The binder in this run covered a patch on an arsenate reductase family protein from Eubacteriaceae. The surface took in a short helix bearing a tryptophan and a leucine, the proline-rich loop after it, parts of nearby strands and the face of a second helix.

Target sequence: MISRILDNVAVSKFTYDPDTDKLTTDYIGDSHHLTDEYRQNYDWDELSKPLPLFVYYPKCSTCRKAKKFLDDNGVAYQSRDIAADRLKAPELLALMGRSELPVRRFFNTSGKLYRERGLKDQVGQMSPEAAAACLAEDGMLVKRPILALPDRVILGFNEDKWRAFLNL

Starting nanobody: QVQLQESGGGLVQAGGSLRLSCAASGSTSNINLMGWYRQAPGKEREQVAGINQVGLTAYADSVKGRFTISRDNDTVYLQMNSLKPEDTAVYYCAAIAYLSYFSLERFAYWGQGTQVTVSS

Predicted structure:
Amino acid sequence: MISRILDNVAVSKFTYDPDTDKLTTDYIGDSHHLTDEYRQNYDWDELSKPLPLFVYYPKCSTCRKAKKFLDDNGVAYQSRDIAADRLKAPELLALMGRSELPVRRFFNTSGKLYRERGLKDQVGQMSPEAAAACLAEDGMLVKRPILALPDRVILGFNEDKWRAFLNL
Amino acid sequence: QVQLQESGGGLVQAGGSLRLSCAASGSTSNINLMGWYRQAPGKEREQVAGINQVGLTAYADSVKGRFTISRDNDTVYLQMNSLKPEDTAVYYCAAIAYLSYFSLERFAYWGQGTQVTVSS
Repeated sequence: MISRILDNVAVSKFTYDPDTDKLTTDYIGDSHHLTDEYRQNYDWDELSKPLPLFVYYPKCSTCRKAKKFLDDNGVAYQSRDIAADRLKAPELLALMGRSELPVRRFFNTSGKLYRERGLKDQVGQMSPEAAAACLAEDGMLVKRPILALPDRVILGFNEDKWRAFLNL
Repeated sequence: QVQLQESGGGLVQAGGSLRLSCAASGSTSNINLMGWYRQAPGKEREQVAGINQVGLTAYADSVKGRFTISRDNDTVYLQMNSLKPEDTAVYYCAAIAYLSYFSLERFAYWGQGTQVTVSS
């Protein structure tokens, strides 16, 4: 069976579709409003949710502080190194859409590359698509760290804000 | 795409042990959870055990204390101890993935299934 995790009624996941996953117009559970039956069962759906994504640069001292904060609080997460594995334009667009923040917040405005390109005068005029394309050209343009969940994003490390963001 | 290669099923007497293995290959970076389901004849497929990318685990109540799931990179193992006749089923490896980290669409990949038979 090719299931998108067994959502039953259009809005939920797994029954297990003999029926079956290939032809369903359904999607994999929009988990958050699943009934108590899913939650009372074995907590598989919670385990299957993507971990927070920690977007960082290894040589950034603020990123090291953020990593220590996550580790000290027992937070499980995935990591993405912006230099070794730079974010692509579609990925940046997705993060911007989740953030509810102006596109300029995604730029490393204290960086040399930002200043040398004169971006201060340009970012206020950029569409999200233009900003994403610009940021994708060089990972060093990207504000870090970023902590992303499927539905929300926080930029830059602040311990109190990250506690609230993660419900710690 | 992800391909799952299972091994380790067979026939064992009650009280015995088996170890199942499942190796994932292909585009494995988007796998959030790997684990095992089982289906006995005439019953619905049920979750047995799962393990996520950072080693957090979950077990069905019926196997807690007897089964242990573990992960080494893209290979997942299920150590099944103190087997009972009611553990008889086809065991399926499953991997749950998002299309990409930036997509909310999830889907499951399934192994071919391996028979576990526990004789009394």

Residues are numbered sequentially along each chain, without an antibody numbering scheme. All structures were computer models, and each outcome was a prediction made by scoring the modelled interface, with nothing measured.

## Round 1: N32->D and L33->E

With N32->D and L33->E in CDR1, the nanobody was predicted to bind worse than the starting design. Its L33 had rested against the target's L47 and S48, while its N32 only grazed the target stretch from L47 to L51. The variant could not be placed with confidence, so its contacts were unknown. Replacing a leucine that covered another leucine with a carboxylate plausibly carried a desolvation cost, although either mutation could have been responsible. Both were dropped.

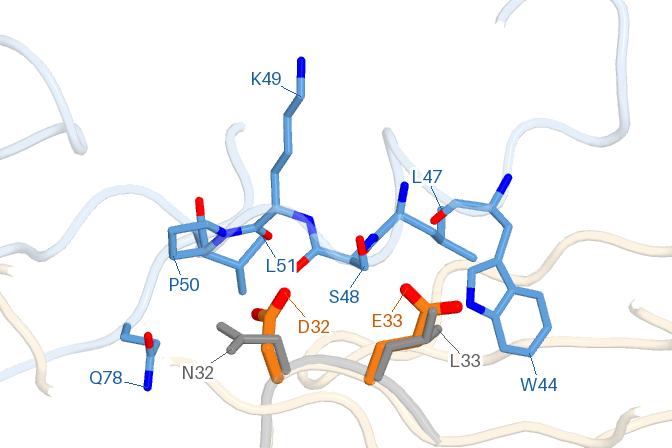
L33->E and N32->D near target W44 and L47 to L51, with the variant laid onto the earlier pose, old side chains in gray, new ones in orange and target residues in blue. Each close-up shows one of several predicted models, with close polar atoms joined by dashes; the discussion ignores those that don't recur across predictions.

## Round 2: F102->D and R106->K

The predicted effect of F102->D and R106->K, both in CDR3, was negative. The binder's F102 had lain against target L53, E91, A94 and L95, with its backbone hydrogen-bonded to target R98. Binder R106 had contacted target I28 and hydrogen-bonded to S48.

No reliable pose emerged for the variant. An aspartate would remove the ring from a largely nonpolar site and bring negative charge close to target E91. That seemed the likelier problem, since lysine kept the charge at 106, but the two were not tested apart. The starting design remained the running best.

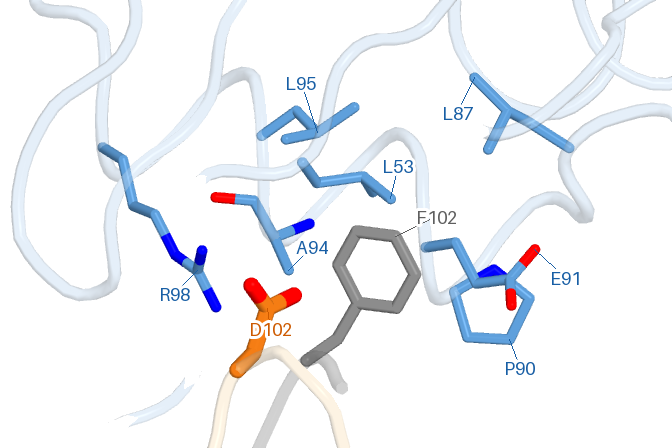
F102->D near target L53, E91, A94, L95 and R98, with the variant laid onto the earlier pose.

## Round 3: N52->E and F102->Y

Combining N52->E in CDR2 with F102->Y in CDR3 was computed to be unfavorable. Binder N52 had leaned on target L47, and F102 had occupied the site between target L53 and L95. Again the modelling gave no trustworthy placement. Each mutation added polarity beside leucines, a charge in one case and a hydroxyl in the other, and either might have been poorly accommodated. Neither was kept.

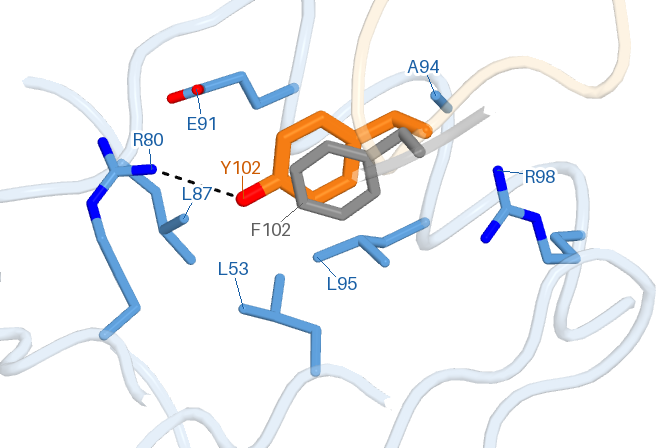
F102->Y with target L53, R80, L87, E91, A94, L95 and R98.

## Round 4: A58->S and I96->V

A58->S in CDR2 and I96->V in CDR3 left predicted binding about the same. Binder A58 had only brushed target Y42 and L47, whereas serine formed a hydrogen bond to the Y42 backbone. Shortening binder I96 to valine gave up most of its contact with target S48. The pose shifted, and binder L56 came against target L47. The gains and the loss may have cancelled, or each may have mattered little. The running best did not change.

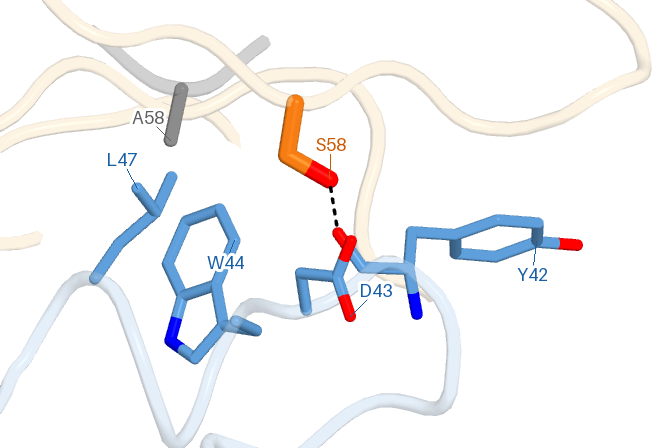
A58->S beside target Y42, D43, W44 and L47.

## Round 5: I96->V and L104->P

The CDR3 pair I96->V and L104->P was neither superior nor inferior by the score. This time binder V96 had no consistent contact with the target, and proline at 104 barely reached target P150, which the leucine had covered. As the pose moved, binder V54 also lost target L51. That these losses had no clear predicted cost suggested that the contacts were peripheral. The mutations were not carried forward.

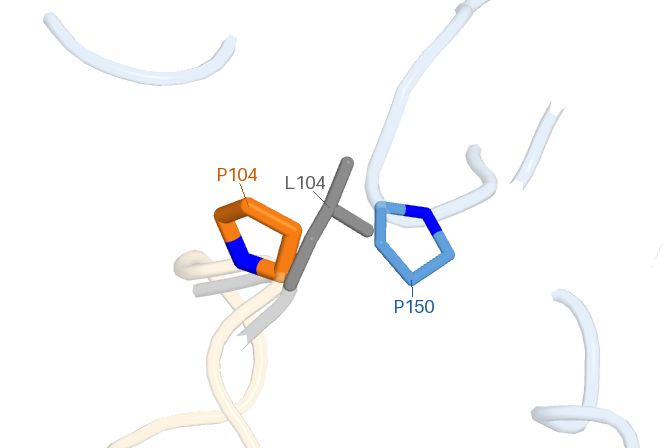
L104->P next to target P150, with the old binder laid onto the new pose.

## Round 6: S29->Y and V54->M

Predicted binding was essentially unchanged by S29->Y in CDR1 and V54->M in CDR2. Binder position 29 made no lasting contact as either serine or tyrosine. Methionine at 54 met the same target residues as valine had, L51 and A76, so its extra length found no new partner. A shift in pose brought binder N32 against target K49, without evident benefit. The starting design stayed in place.

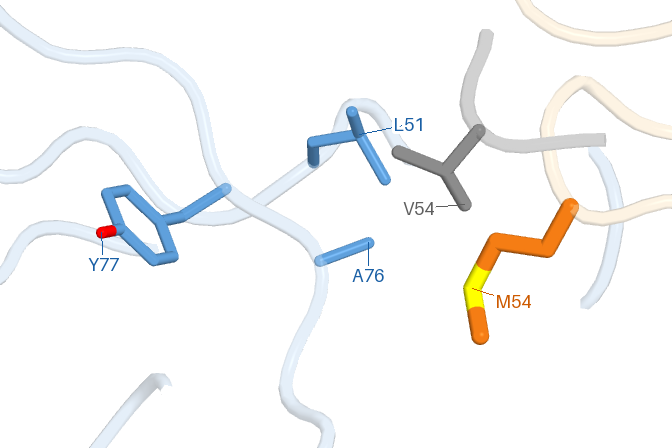
V54->M with target L51, A76 and Y77.

## Round 7: L33->T and A58->F

L33->T in CDR1 together with A58->F in CDR2 had a neutral predicted effect. Binder T33 exchanged the leucine's packing on target L47 and S48 for contact with W44 and a hydrogen bond to the L47 backbone. The new phenylalanine at 58 also reached target W44.

In the shifted pose, binder N32 hydrogen-bonded to the backbone of target L47 and S48, and binder Y98 to that of S48. Such bonds replace bonds to water, which may be why they brought no net gain. The pair was set aside.

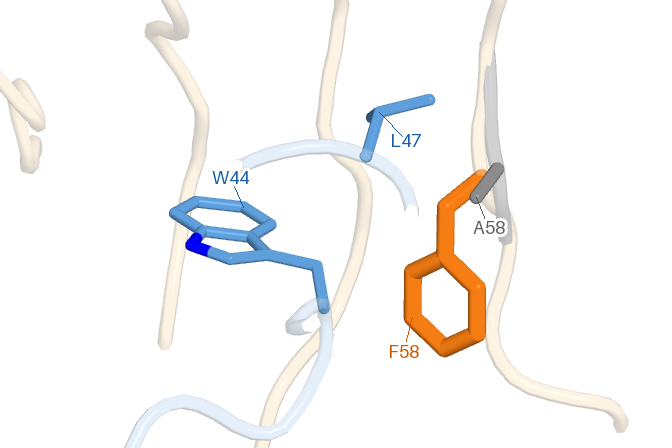
A58->F by target W44 and L47, with the old binder laid onto the new pose.

## Round 8: A58->V and A108->D

With A58->V in CDR2 and A108->D in CDR3, the nanobody was predicted to bind far more tightly. Where alanine had hardly reached the target, binder V58 packed against both W44 and L47. The pose shifted and binder L56 settled on target L47, as it had in round 4. Binder position 108 had no steady target contact before or after.

A compact, branched side chain appeared to suit this hydrophobic spot, since serine had packed on neither residue and phenylalanine only on W44. Valine was thus the more obvious explanation, but an indirect or electrostatic contribution from D108 could not be excluded. Both mutations entered the new running best.

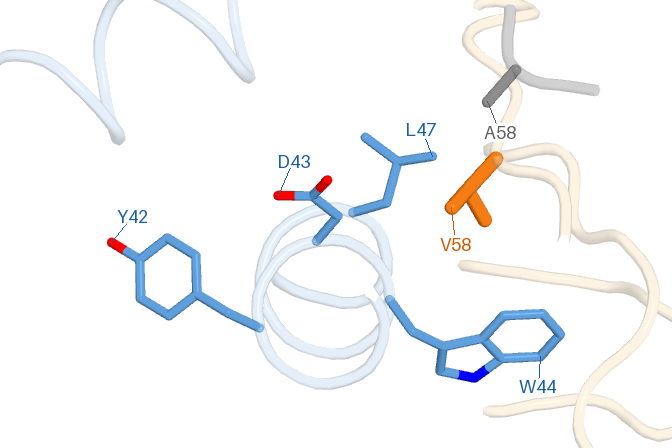
A58->V beside target Y42, D43, W44 and L47.

## Round 9: Y101->I

On its own, Y101->I in CDR3 was predicted to weaken binding relative to the running best. The binder's tyrosine had packed on target P50, L53 and A148, and had hydrogen-bonded to the A148 backbone and, through its own backbone, to R98. Isoleucine retained only target L53.

The pose moved, and hydrogen bonds appeared from binder Q53 to target Q78, from binder Y98 to the target's S48 backbone, and from the binder's F102 backbone to target R98. These apparently did not make up for how little the isoleucine touched in this pose. Y101 was retained.

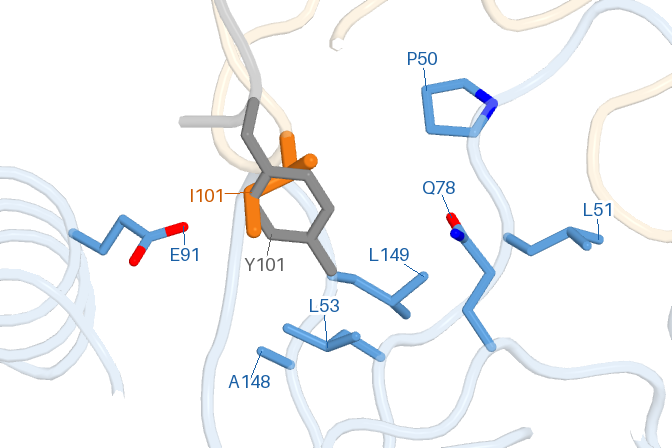
Y101->I among target P50, L51, L53, Q78, A148 and L149.

## Round 10: S103->T

The single CDR3 mutation S103->T was computed to be favorable. Neither serine nor threonine held a contact with the target, so direct interactions did not explain the result. Elsewhere, binder Q53 gained packing on target L51, and the backbone of binder F102 hydrogen-bonded to target R98. A beta-branched residue restricts the backbone, and it may have steadied the loop next to F102. T103 became part of the running best.

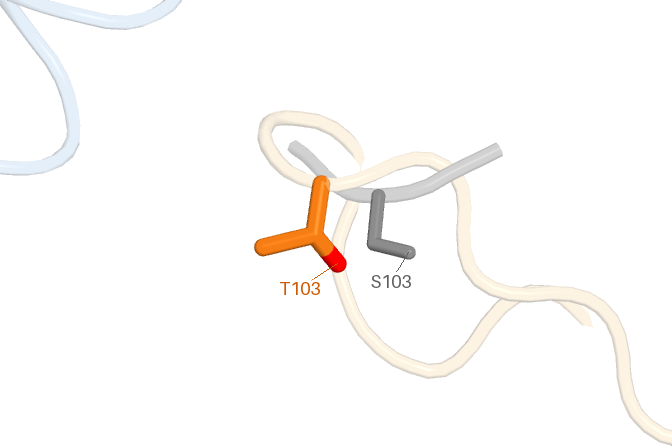
S103->T, with no target residue near enough to be drawn.

## Round 11: G50->A and Y98->F

The variant carrying G50->A in CDR2 and Y98->F in CDR3 was inferior by the score. The added methyl at binder position 50 pressed on target W44, and binder F98 contacted target K49 as well as P50. Binder N32 gained a hydrogen bond to the target's K49 backbone.

Binder Y101, however, moved toward target L51 and Q78, losing its packing on A148 and its hydrogen bonds to the backbone of A148 and L149. That displacement may have outweighed the local gains, though which mutation caused it was unclear. Both were discarded.

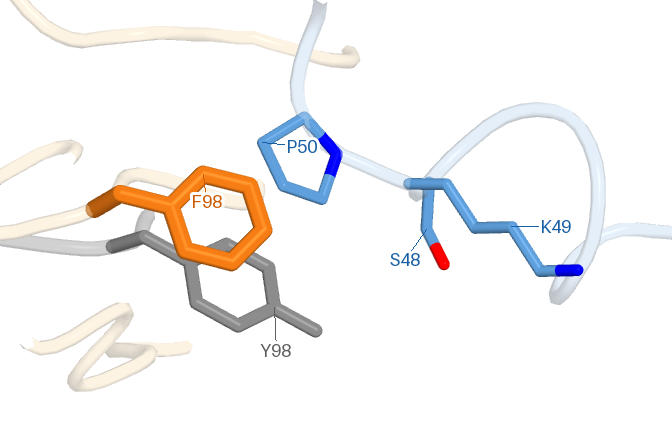
Y98->F beside target S48, K49 and P50.

## Round 12: T57->E and Y101->I

T57->E in CDR2 with Y101->I in CDR3 was predicted to bind better than the running best. Binder position 57 stayed at the margin, with glutamate only skimming target L47. Binder I101 gave up the tyrosine's contact with target A148 and its hydrogen bonds to the A148 and L149 backbone. It packed on target P50, P52, L53 and L149 and kept the backbone bond to R98. Binder N32 and Y98 both gained target S48, while binder L104 lost target R98.

The isoleucine was much better surrounded by prolines and leucines than in round 9. Its value therefore seemed to depend on context, which now included T103 and E57, and the gain could not be assigned to it alone. Both mutations were carried forward.

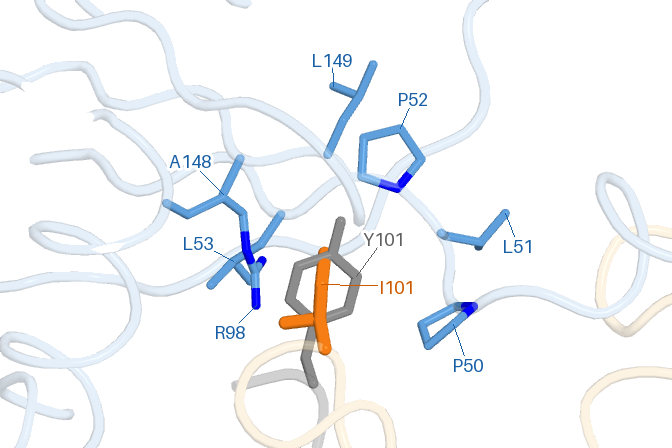
Y101->I among target P50, P52, L53, R98, A148 and L149.

## Round 13: L33->T and I101->Y

Introducing L33->T in CDR1 and restoring tyrosine with I101->Y in CDR3 had a strongly negative predicted effect. Binder L33 had spanned target W44, L47 and S48, whereas threonine contacted only L47, packing on it and bonding to its backbone. Binder Y101 added packing and backbone hydrogen bonds at target L51 and A148, and binder V58 gained target D43.

Meanwhile, binder L56 lost target L47, and binder N32 and Y98 lost target S48. Poorer coverage of the short helix was a plausible cause. Still, T33 had been tolerated alongside F58 in round 7, when it reached target W44, and the tyrosine could have shared the blame. The running best stood.

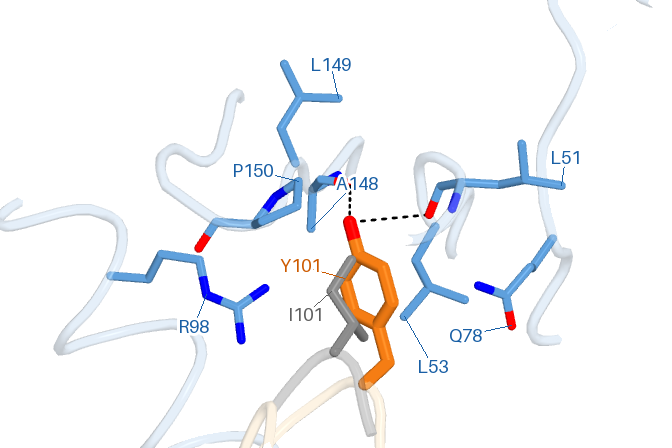
I101->Y with target L51, L53, R98, A148, L149 and P150.

## Round 14: N32->Y and F102->Y

Much weaker binding was predicted for N32->Y in CDR1 with F102->Y in CDR3. Binder Y32 left target S48 to lie along K49, P50 and L51, hydrogen-bonding to the K49 backbone. Binder Y102 kept most of the phenylalanine's contacts and gained a hydrogen bond to target R80, but lost A94.

The pose shifted. Binder Q53 lost target L51, and binder Y98 traded packing on target S48 and K49 for a bond to the S48 backbone, while binder V58 picked up target D43. The bulk at 32 or the hydroxyl at 102 may have pushed the interface out of its earlier fit. Neither mutation was kept.

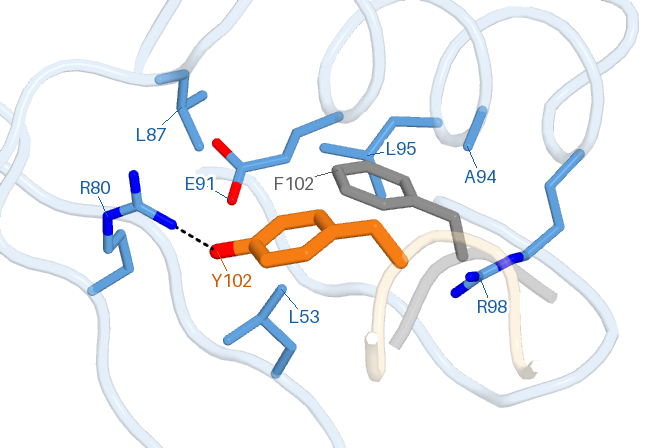
F102->Y with target L53, R80, L87, E91, A94, L95 and R98.

## Round 15: Q53->Y

Q53->Y in CDR2 was computed to be unfavorable. The tyrosine packed on target L51, as the glutamine had, and added a hydrogen bond to its backbone. Binder N32 also bonded to the target's S48 backbone. The neighboring binder V54 lost its hold on target L51, however, suggesting that the ring had crowded out a nonpolar contact. Losing that contact had cost little in round 5, so this was at most a partial explanation. Q53 was retained.

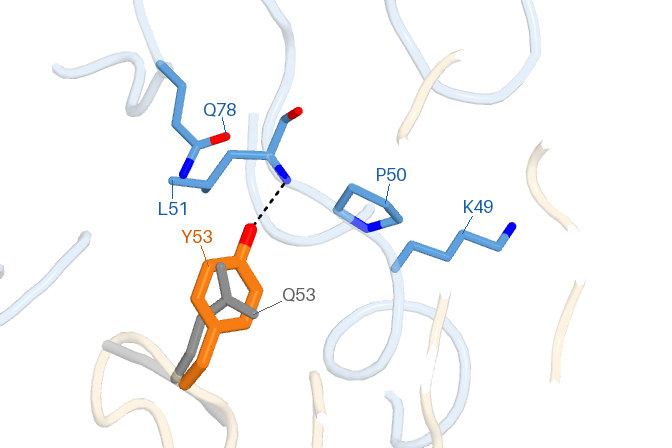
Q53->Y near target K49, P50, L51 and Q78, with the old binder laid onto the new pose.

## The resulting design

The best design overall came from round 12 and carried T57->E, A58->V, Y101->I, S103->T and A108->D. It was predicted to bind far better than the start, with moderate confidence in the modelled interface.

Final nanobody: QVQLQESGGGLVQAGGSLRLSCAASGSTSNINLMGWYRQAPGKEREQVAGINQVGLEVYADSVKGRFTISRDNDTVYLQMNSLKPEDTAVYYCAAIAYLSIFTLERFDYWGQGTQVTVSS

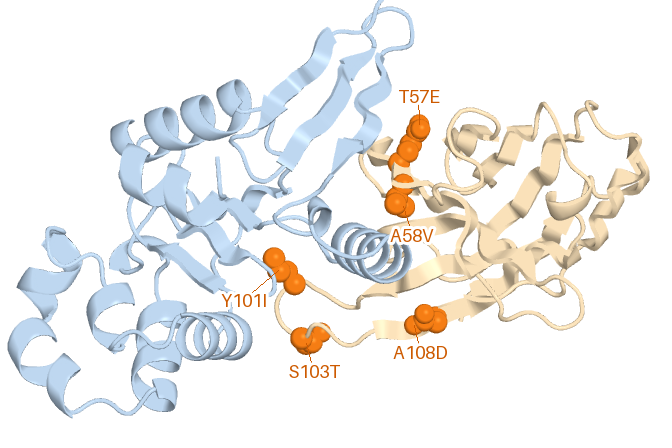
The whole final complex, with the target in pale blue, the binder in pale orange and the side chains that differ from the start as orange spheres.

## What the predictions favored

The predictions favored nonpolar cover over two parts of this target. At the short helix, target W44 and L47 were best served by leucines at binder 33 and 56 and a compact valine at 58. Binder framework residues Y37 and Q47 also lay against target W44, and binder R106 formed a salt bridge with target D45.

In the second region, the models favored phenylalanine at binder 102, against target L53, L87, E91, A94 and L95. Beside it, isoleucine at 101 fitted among target P50, P52, L53 and L149, but was favorable only in the design that also had T103 and E57. Both 101 and 102 offered backbone hydrogen bonds to target R98, and threonine at 103 helped without steady contact of its own. Binder Y98, Q53 and V54 covered the target loop between the two regions.

The predictions argued against tyrosine at binder 53. With less certainty, because the mutations came in pairs, they also disfavored acidic residues at 32, 33, 52 and 102, tyrosine at 32 or 102, and G50->A with Y98->F. Extra hydrogen bonds repeatedly failed to improve predicted binding, so the models favored preserving the nonpolar fit over adding polar contacts.